# Editing a minibinder against a PD(D/E)XK endonuclease domain

The target is a PD(D/E)XK endonuclease domain-containing protein from Bacillales; the sequence shown may be just one domain of it. The site is mainly a helical face, bordered by strand and loop residues and the target's C-terminal tail. The binder has 94 residues and presents chiefly its second and third helices.

Target sequence: MVVAQALTTASIGRHSELLAQTALLANGWTVLESIVPAAFDIAVTKRGDNRICRCQVKTLIQRTKDGVDYYVLKGKKNSGEVYDKYDCDVFIGVTNNVVYLVENRCISEYWARVDEVAEKWTELPTTL

Starting binder: HDDDDEDRELEELIRAVERDAYRAIRRVENSSINSDELRRQYELMLLALRLFRRAEEFFRSAGSSDAELGRSSLRAAIKFLRQAIERVLEALSQ

Here is the predicted structure of the unmutated complex.
Amino acid sequence: MVVAQALTTASIGRHSELLAQTALLANGWTVLESIVPAAFDIAVTKRGDNRICRCQVKTLIQRTKDGVDYYVLKGKKNSGEVYDKYDCDVFIGVTNNVVYLVENRCISEYWARVDEVAEKWTELPTTL
Amino acid sequence: HDDDDEDRELEELIRAVERDAYRAIRRVENSSINSDELRRQYELMLLALRLFRRAEEFFRSAGSSDAELGRSSLRAAIKFLRQAIERVLEALSQ
Repeated sequence: MVVAQALTTASIGRHSELLAQTALLANGWTVLESIVPAAFDIAVTKRGDNRICRCQVKTLIQRTKDGVDYYVLKGKKNSGEVYDKYDCDVFIGVTNNVVYLVENRCISEYWARVDEVAEKWTELPTTL
Repeated sequence: HDDDDEDRELEELIRAVERDAYRAIRRVENSSINSDELRRQYELMLLALRLFRRAEEFFRSAGSSDAELGRSSLRAAIKFLRQAIERVLEALSQ
């Protein structure tokens, strides 16, 4: 049981990272990985821009509140601490093969109504 | 039954996109065209191929409970790689 559940959790994360990388490449970003563990999952840069953007990939959670469906991005580490500006610049939220960029505002949770998410967060298509 | 059909279809997609990618590589290597556009598209295709290999590795290592996750990410990588191949071929034709 524990081993199977741990593999499922890791697989969810790897799926999200693969989708995030696909979307970033499709939208003109160069994707960089750390050789050693870092506070962020992915670093990206774009042609014509000297800045590197540090990304934390998160699988979105769906919640229903008062009959309204939301996507929720958890901006907290397993320790309970909030991802701050020294940890990452943006979150990349993944759900149902859709990828969104969410600015790190140093809060514990980011909520978007499912029917309004495209107006609130930036969607990154996984295709050219 | 349904999973077996989906995996069979996916294996066919894997073989097809690999064949098309390597065919495109050979065409670029044999081409006298040396444009910035071809170079950019070729570099993108090679990155897409690398990503496809990672997604394939995940798909093949995924257990039965994670099979859909493996299929999902691999389908996305295949679709992206196909598009990247098309752009290389378009650049070769100009």

All structures are computed, and every verdict on binding is a prediction from a modeled interface, not a measurement. Each mutant is made from, and compared with, the best design so far. Edits always refer to the binder.

## p.Asp66Asn

Binder Asp66, in a loop, hydrogen-bonds to and packs against target Ser11. Replacing it with asparagine is predicted to be neutral, and the edit is not kept. Asn66 makes both contacts, suggesting that the negative charge is dispensable.

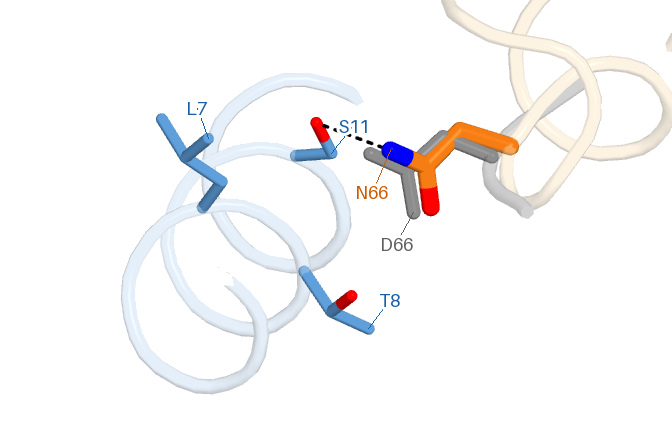
The p.Asp66Asn edit near target Leu7, Thr8 and Ser11, with the old side chain gray, the new one orange and target residues blue. Each close-up shows one of several predicted models, with close polar atoms joined by dashes; the text counts only contacts that most of the models share.

## p.Lys79Leu and p.Arg87Leu

On helix 3, binder Lys79 rests against target Thr127, and Arg87 against target Leu128. Two leucines here are predicted to be strongly deleterious. The mutant has no reliable modeled placement. Long, flexible side chains may suit the target's tail better, but neither edit can be blamed alone.

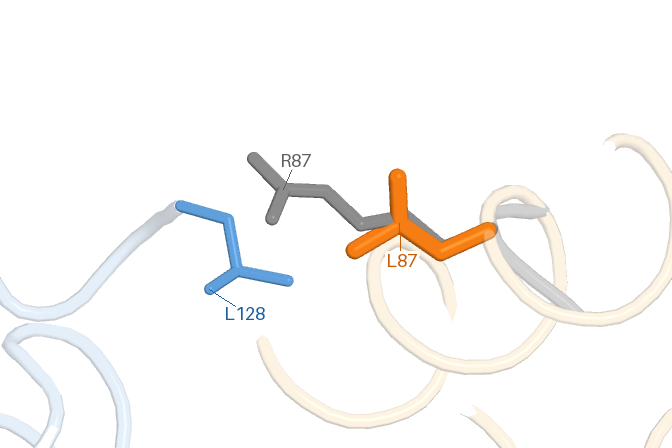
The p.Arg87Leu edit beside target Leu128, overlaid on the earlier design's pose.

## p.Leu69Met

Binder Leu69, on helix 3, packs against target Ser11, Ile12 and His15. Methionine, though also hydrophobic, is predicted to be highly deleterious. Met69 touches the same residues, so the contacts do not explain the loss.

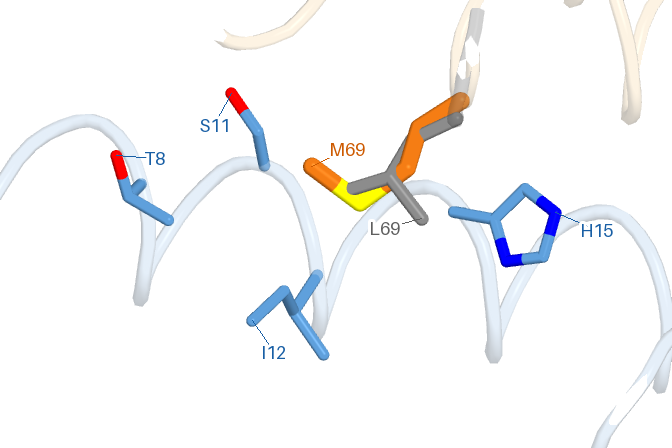
The p.Leu69Met edit with target Thr8, Ser11, Ile12 and His15.

## p.Leu51Tyr

From helix 2, binder Leu51 lies against target Gln21, Thr22 and Leu25. The prediction for tyrosine is strongly deleterious, and the binder's position becomes uncertain. A large ring probably cannot fit where leucine sits between the helices.

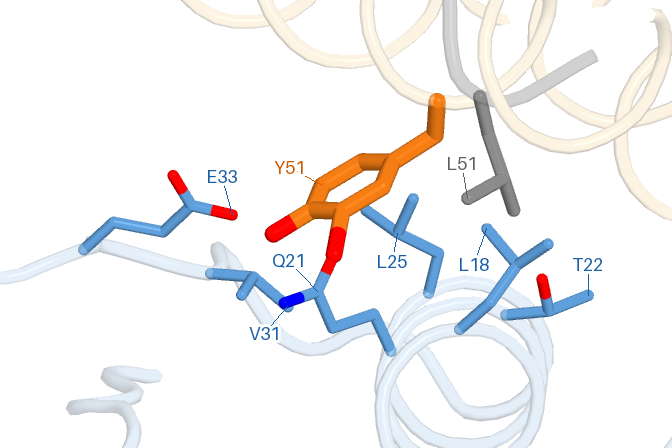
The p.Leu51Tyr edit among target Leu18, Gln21, Thr22 and Leu25.

## p.Ser73Ala and p.Arg87Asn

Binder Ser73, on helix 3, contacts target Leu18, while Arg87 contacts target Leu128. Together, the edits are predicted to be neutral and are set aside. Ala73 still meets Leu18, whereas Asn87 only grazes Leu128. Both may be tolerated, or one may offset the other.

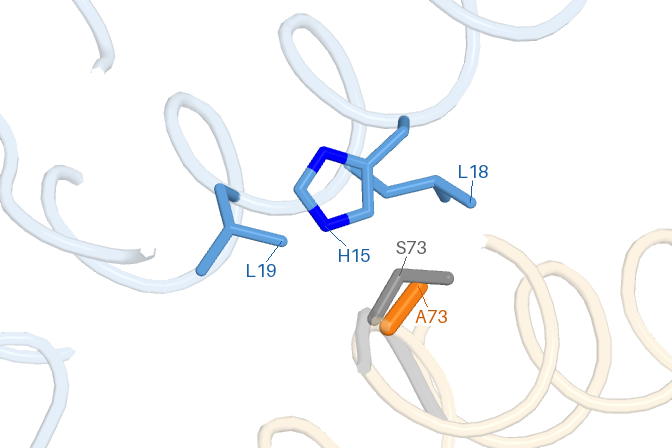
The p.Ser73Ala edit with target His15, Leu18 and Leu19.

## p.Arg87Ser

Here binder Arg87, the neighbor of target Leu128, changes alone. Serine is predicted to be deleterious. It makes no lasting contact with the target, presumably because it is too short to reach the tail.

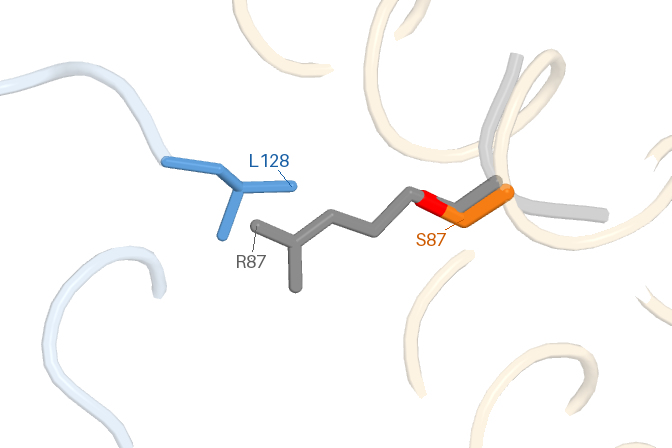
The p.Arg87Ser edit and target Leu128.

## p.Phe58Asp and p.Leu69Tyr

Binder Phe58, on helix 2, covers target Ser11, Arg14, His15 and Leu18; nearby, Leu69 meets target Ser11, Ile12 and His15. This pair is predicted to be severely deleterious, with no dependable bound arrangement. Losing a broad nonpolar surface at 58, crowding at 69, or both could be responsible.

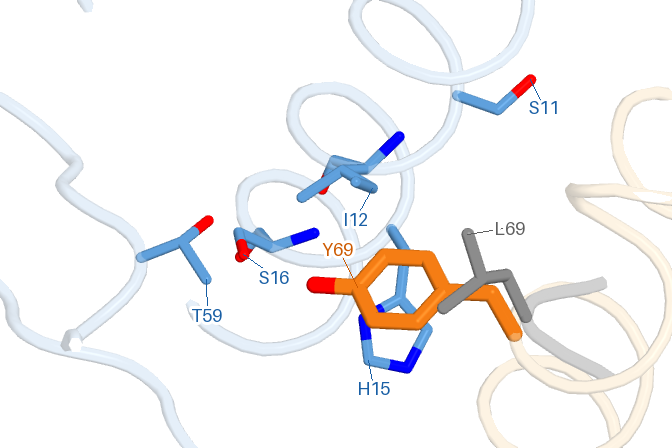
The p.Leu69Tyr edit near target Ser11, Ile12 and His15, superimposed on the earlier design's pose.

## p.Ser73Thr

Binder Ser73 packs only against target Leu18. Threonine, which adds a methyl group, is predicted to be beneficial, and this mutant becomes the best design so far.

Thr73 packs against target Leu18 and Leu19 and hydrogen-bonds to target His15, while binder Ser72 loses its own bond to that histidine. Threonine likely suits this mixed patch by offering a methyl to the leucines and a hydroxyl to the histidine.

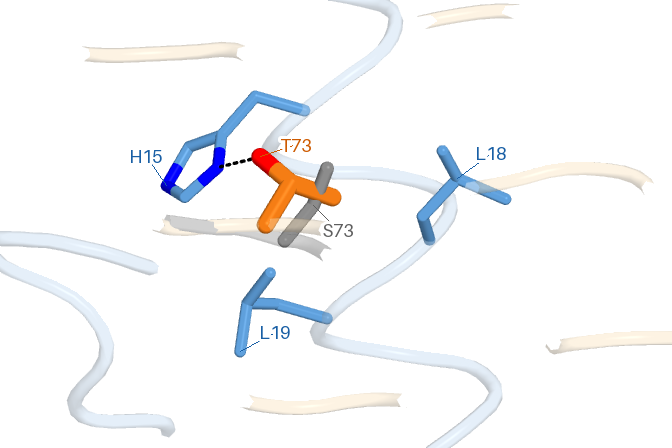
The p.Ser73Thr edit facing target His15, Leu18 and Leu19.

## p.Leu44Ile and p.Arg87Asn

Binder Leu44, on helix 2, touches target Leu25 and Leu128, and Arg87 also touches Leu128. The combination is predicted to be deleterious. Ile44 has no consistent target contact and Asn87 only brushes Leu128, although binder Arg40 now packs against target Arg47. Reduced coverage of Leu128 from both sides is a plausible cause.

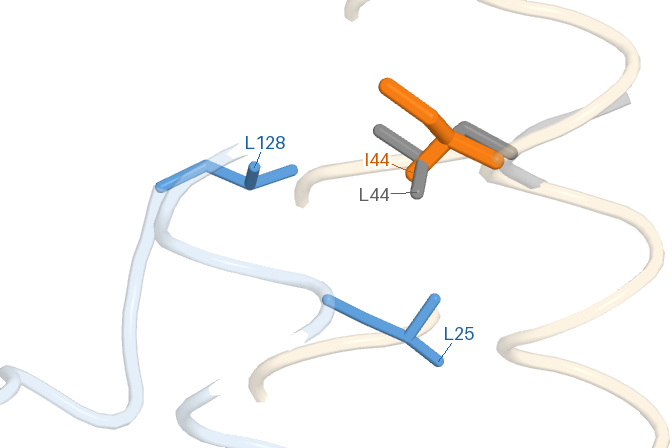
The p.Leu44Ile edit with target Leu25 and Leu128.

## p.Arg39Val and p.Leu47Ile

On helix 2, binder Arg39 has no stable target partner, and Leu47 lies against target Leu25. A strongly deleterious effect is predicted for the pair. Val39 also lacks a partner and Ile47 still meets Leu25, so the contacts offer no explanation. Both new residues are β-branched, which might destabilize the helix.

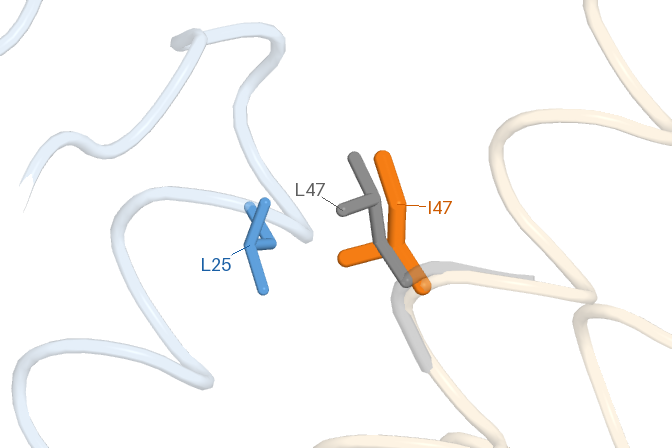
The p.Leu47Ile edit beside target Leu25.

## p.Leu44Phe and p.Gln83Met

Binder Leu44 contacts target Leu25 and Leu128. Binder Gln83, on helix 3, packs against target Thr127 and Leu128 and hydrogen-bonds to the Leu128 backbone. These edits are predicted to be highly deleterious, and no trustworthy complex emerges. Methionine cannot replace the amide's hydrogen bond, and phenylalanine may crowd the tail; their effects are not separated.

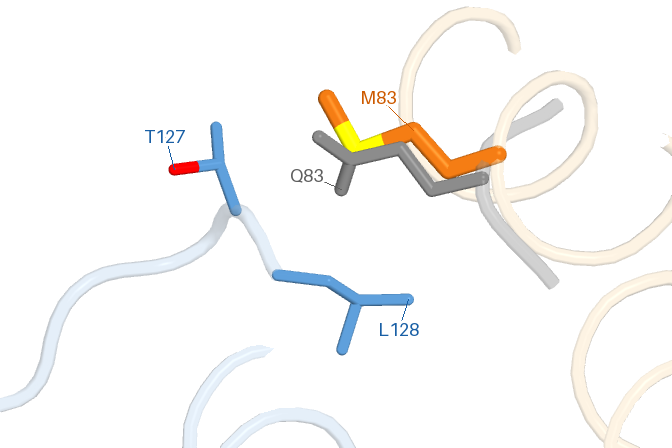
The p.Gln83Met edit with target Thr127 and Leu128.

## p.Leu51Pro

In the best design so far, binder Leu51 packs against target Gln21 and Thr22. Proline is predicted to be severely deleterious, leaving the binding geometry unresolved. It probably disrupts helix 2 as well as removing leucine's packing. Like tyrosine, it departs sharply from a shape that seems to fit.

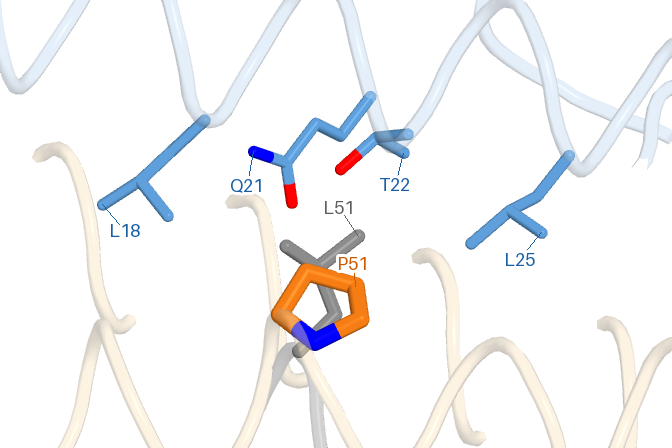
The p.Leu51Pro edit with target Leu18, Gln21, Thr22 and Leu25.

## p.Arg54Phe

Binder Arg54, on helix 2, forms a salt bridge with target Glu33. With phenylalanine, the prediction is strongly deleterious and the binder has no convincing placement. The ring cannot form a salt bridge and is likely ill suited to these charged surroundings.

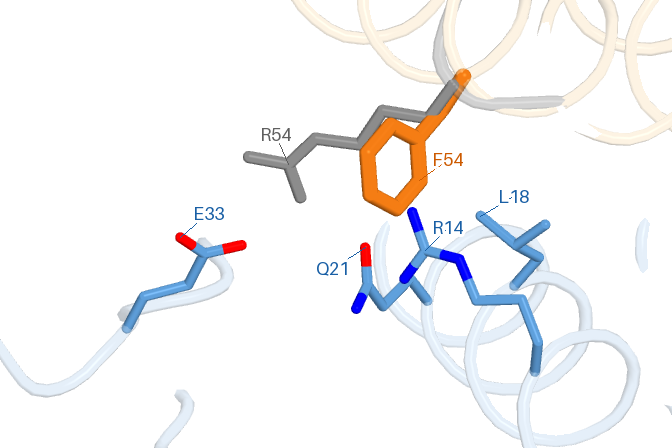
The p.Arg54Phe edit near target Arg14 and Glu33, overlaid on the earlier design's pose.

## p.Asp66Thr

Binder Asp66 both packs against and hydrogen-bonds to target Ser11. Threonine here is predicted to be highly deleterious. Thr66 packs against target Thr8 and Ser11 but lacks the hydrogen bond. Since asparagine keeps that bond and is predicted to be neutral, the bond probably matters more than the charge.

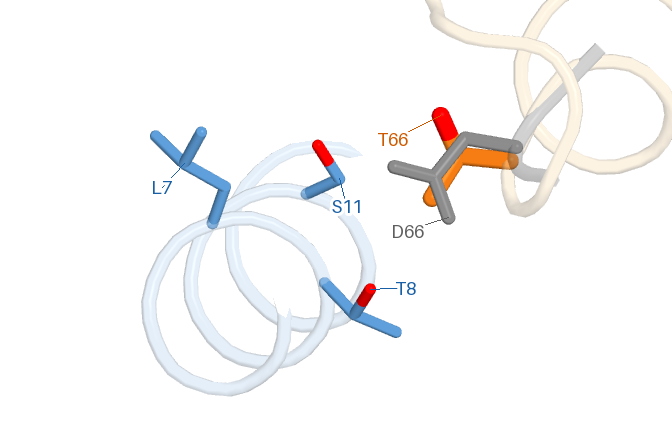
The p.Asp66Thr edit with target Leu7, Thr8 and Ser11.

## p.Phe80Leu

Binder Phe80, on helix 3, sits among target Thr22, Leu25, Ala26 and Leu128. The change to leucine is predicted to be beneficial and joins Thr73 in the best design so far.

Leu80 retains Thr22, Ala26 and Leu128 but loses Leu25, so added contacts do not explain the gain. A smaller hydrophobic side chain may settle into this space with less strain.

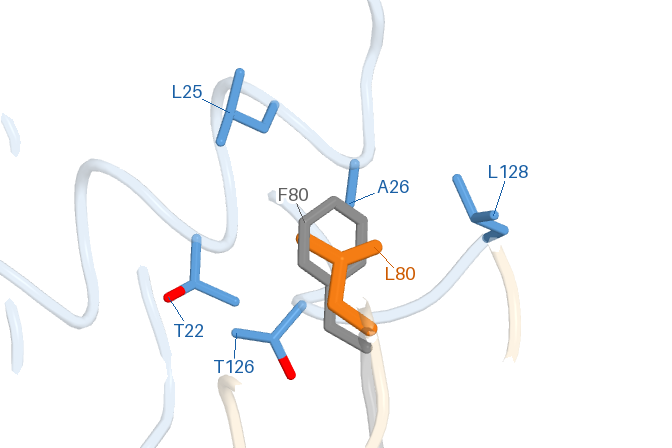
The p.Phe80Leu edit among target Thr22, Leu25, Ala26 and Leu128.

## p.Ala55Ser

Binder Ala55, on helix 2, scarcely reaches target Leu18. Serine is predicted to be neutral and is not carried forward. Its contact is equally marginal, so the added hydroxyl apparently finds little to do.

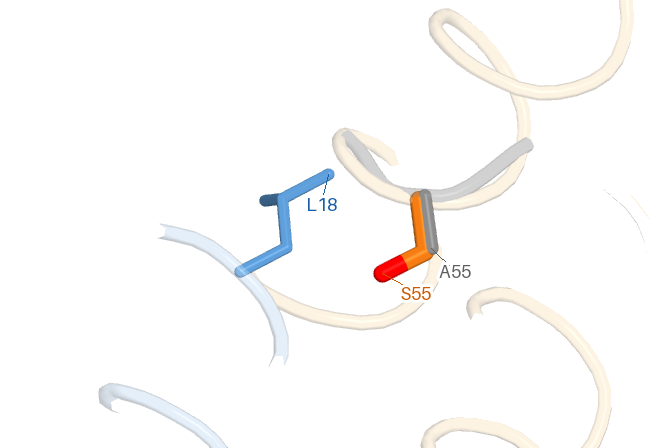
The p.Ala55Ser edit beside target Leu18.

## p.Leu47Gln and p.Arg54Glu

Binder Leu47 packs against target Leu25. Binder Arg54 pairs with target Glu33 but also lies near the like-charged target Arg14. The two edits are predicted to be beneficial, and both enter the best design so far.

Gln47 keeps the Leu25 contact and adds a hydrogen bond to the backbone of target Val31. Glu54 forms a salt bridge with Arg14 in place of the one to Glu33, turning a likely repulsion into an attraction. Elsewhere, binder Arg50 gains a hydrogen bond to target Gln21, binder Leu51 reaches target Leu18, and binder Leu80 meets target Leu25. Improved polar pairing may explain the gain, but neither edit is tested alone.

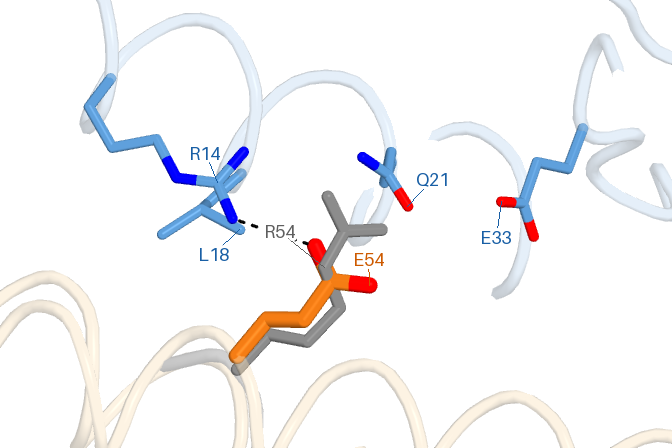
The p.Arg54Glu edit with target Arg14, Leu18, Gln21 and Glu33.

## p.Ser65Tyr

Binder Ser65, in a loop, lightly brushes target Gln5 and Thr8. A neutral effect is predicted for tyrosine, which is not retained. Tyr65 finds no persistent partner, suggesting that this position is peripheral.

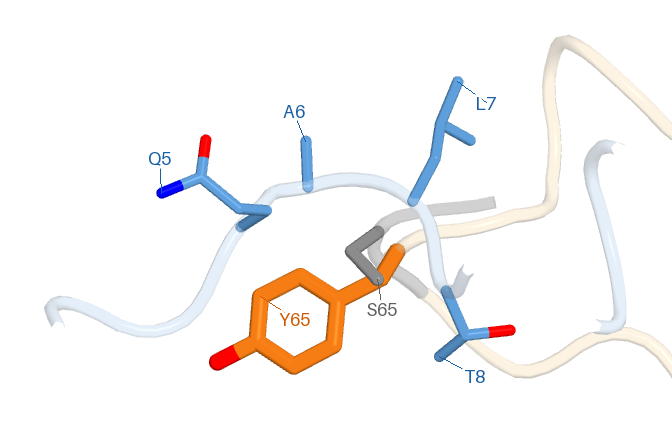
The p.Ser65Tyr edit near target Gln5, Ala6, Leu7 and Thr8.

## p.Leu69Ser and p.Ser72Asn

On helix 3, binder Leu69 contacts target Ser11, Ile12 and His15, and Ser72 hydrogen-bonds to target Asn97. This mutant is predicted to be deleterious.

Ser69 touches only His15, and Asn72 packs against Asn97 without the hydrogen bond. Binder Thr73 also loses its contact with target Leu19, and its bond to His15 gives way to packing. These losses probably add up, though each edit's share is unknown.

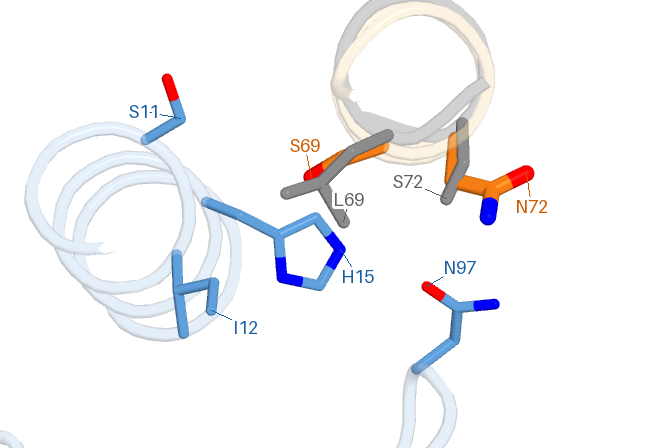
The p.Leu69Ser and p.Ser72Asn edits with target Ser11, Ile12, His15 and Asn97.

## The resulting design

The best design overall carries p.Leu47Gln, p.Arg54Glu, p.Ser73Thr and p.Phe80Leu. It is predicted to bind much better than the starting design, with a confidently modeled interface.

Final binder: HDDDDEDRELEELIRAVERDAYRAIRRVENSSINSDELRRQYELMLQALRLFREAEEFFRSAGSSDAELGRSTLRAAIKLLRQAIERVLEALSQ

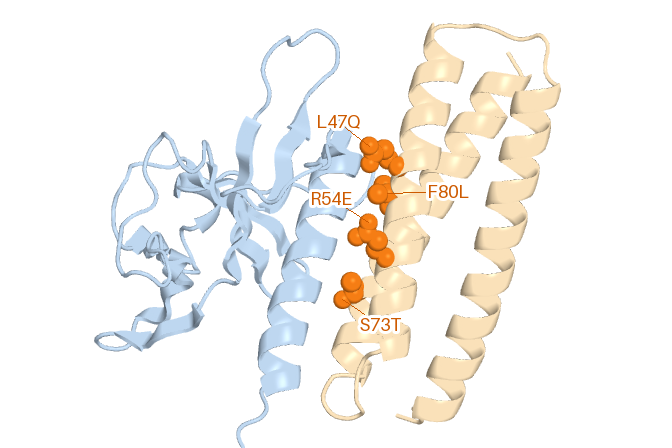
The whole final complex, with the target pale blue, the binder pale orange and side chains that differ from the start as orange spheres.

## What this target wants from a binder

The predictions favor a closely fitted hydrophobic core along the target helix from Ser11 to Ala26. Binder Leu51, Phe58, Leu69 and Leu80 supply it, with Leu44 spanning target Leu25 and Leu128. Shape appears to matter more than size: leucine is preferred to phenylalanine at 80, to methionine at 69 and to tyrosine at 51.

Around this core, they favor polar groups with specific partners. Binder position 66 suits aspartate or asparagine bonded to target Ser11, and 73 suits threonine against target His15, Leu18 and Leu19. Binder Gln47 and Glu54 are favored as a pair, engaging the target's Val31 backbone and Arg14. At the target's tail, the favored design keeps binder Lys79, Gln83 and Arg87, long side chains that reach Thr127 or Leu128, with Gln83 bonding to the backbone.

The predictions argue against proline at binder position 51, phenylalanine at 54, threonine at 66 and serine at 87. Combinations that make the tail-facing polar residues hydrophobic also fare poorly, while the edits tried at binder positions 55 and 65 offer no predicted gain.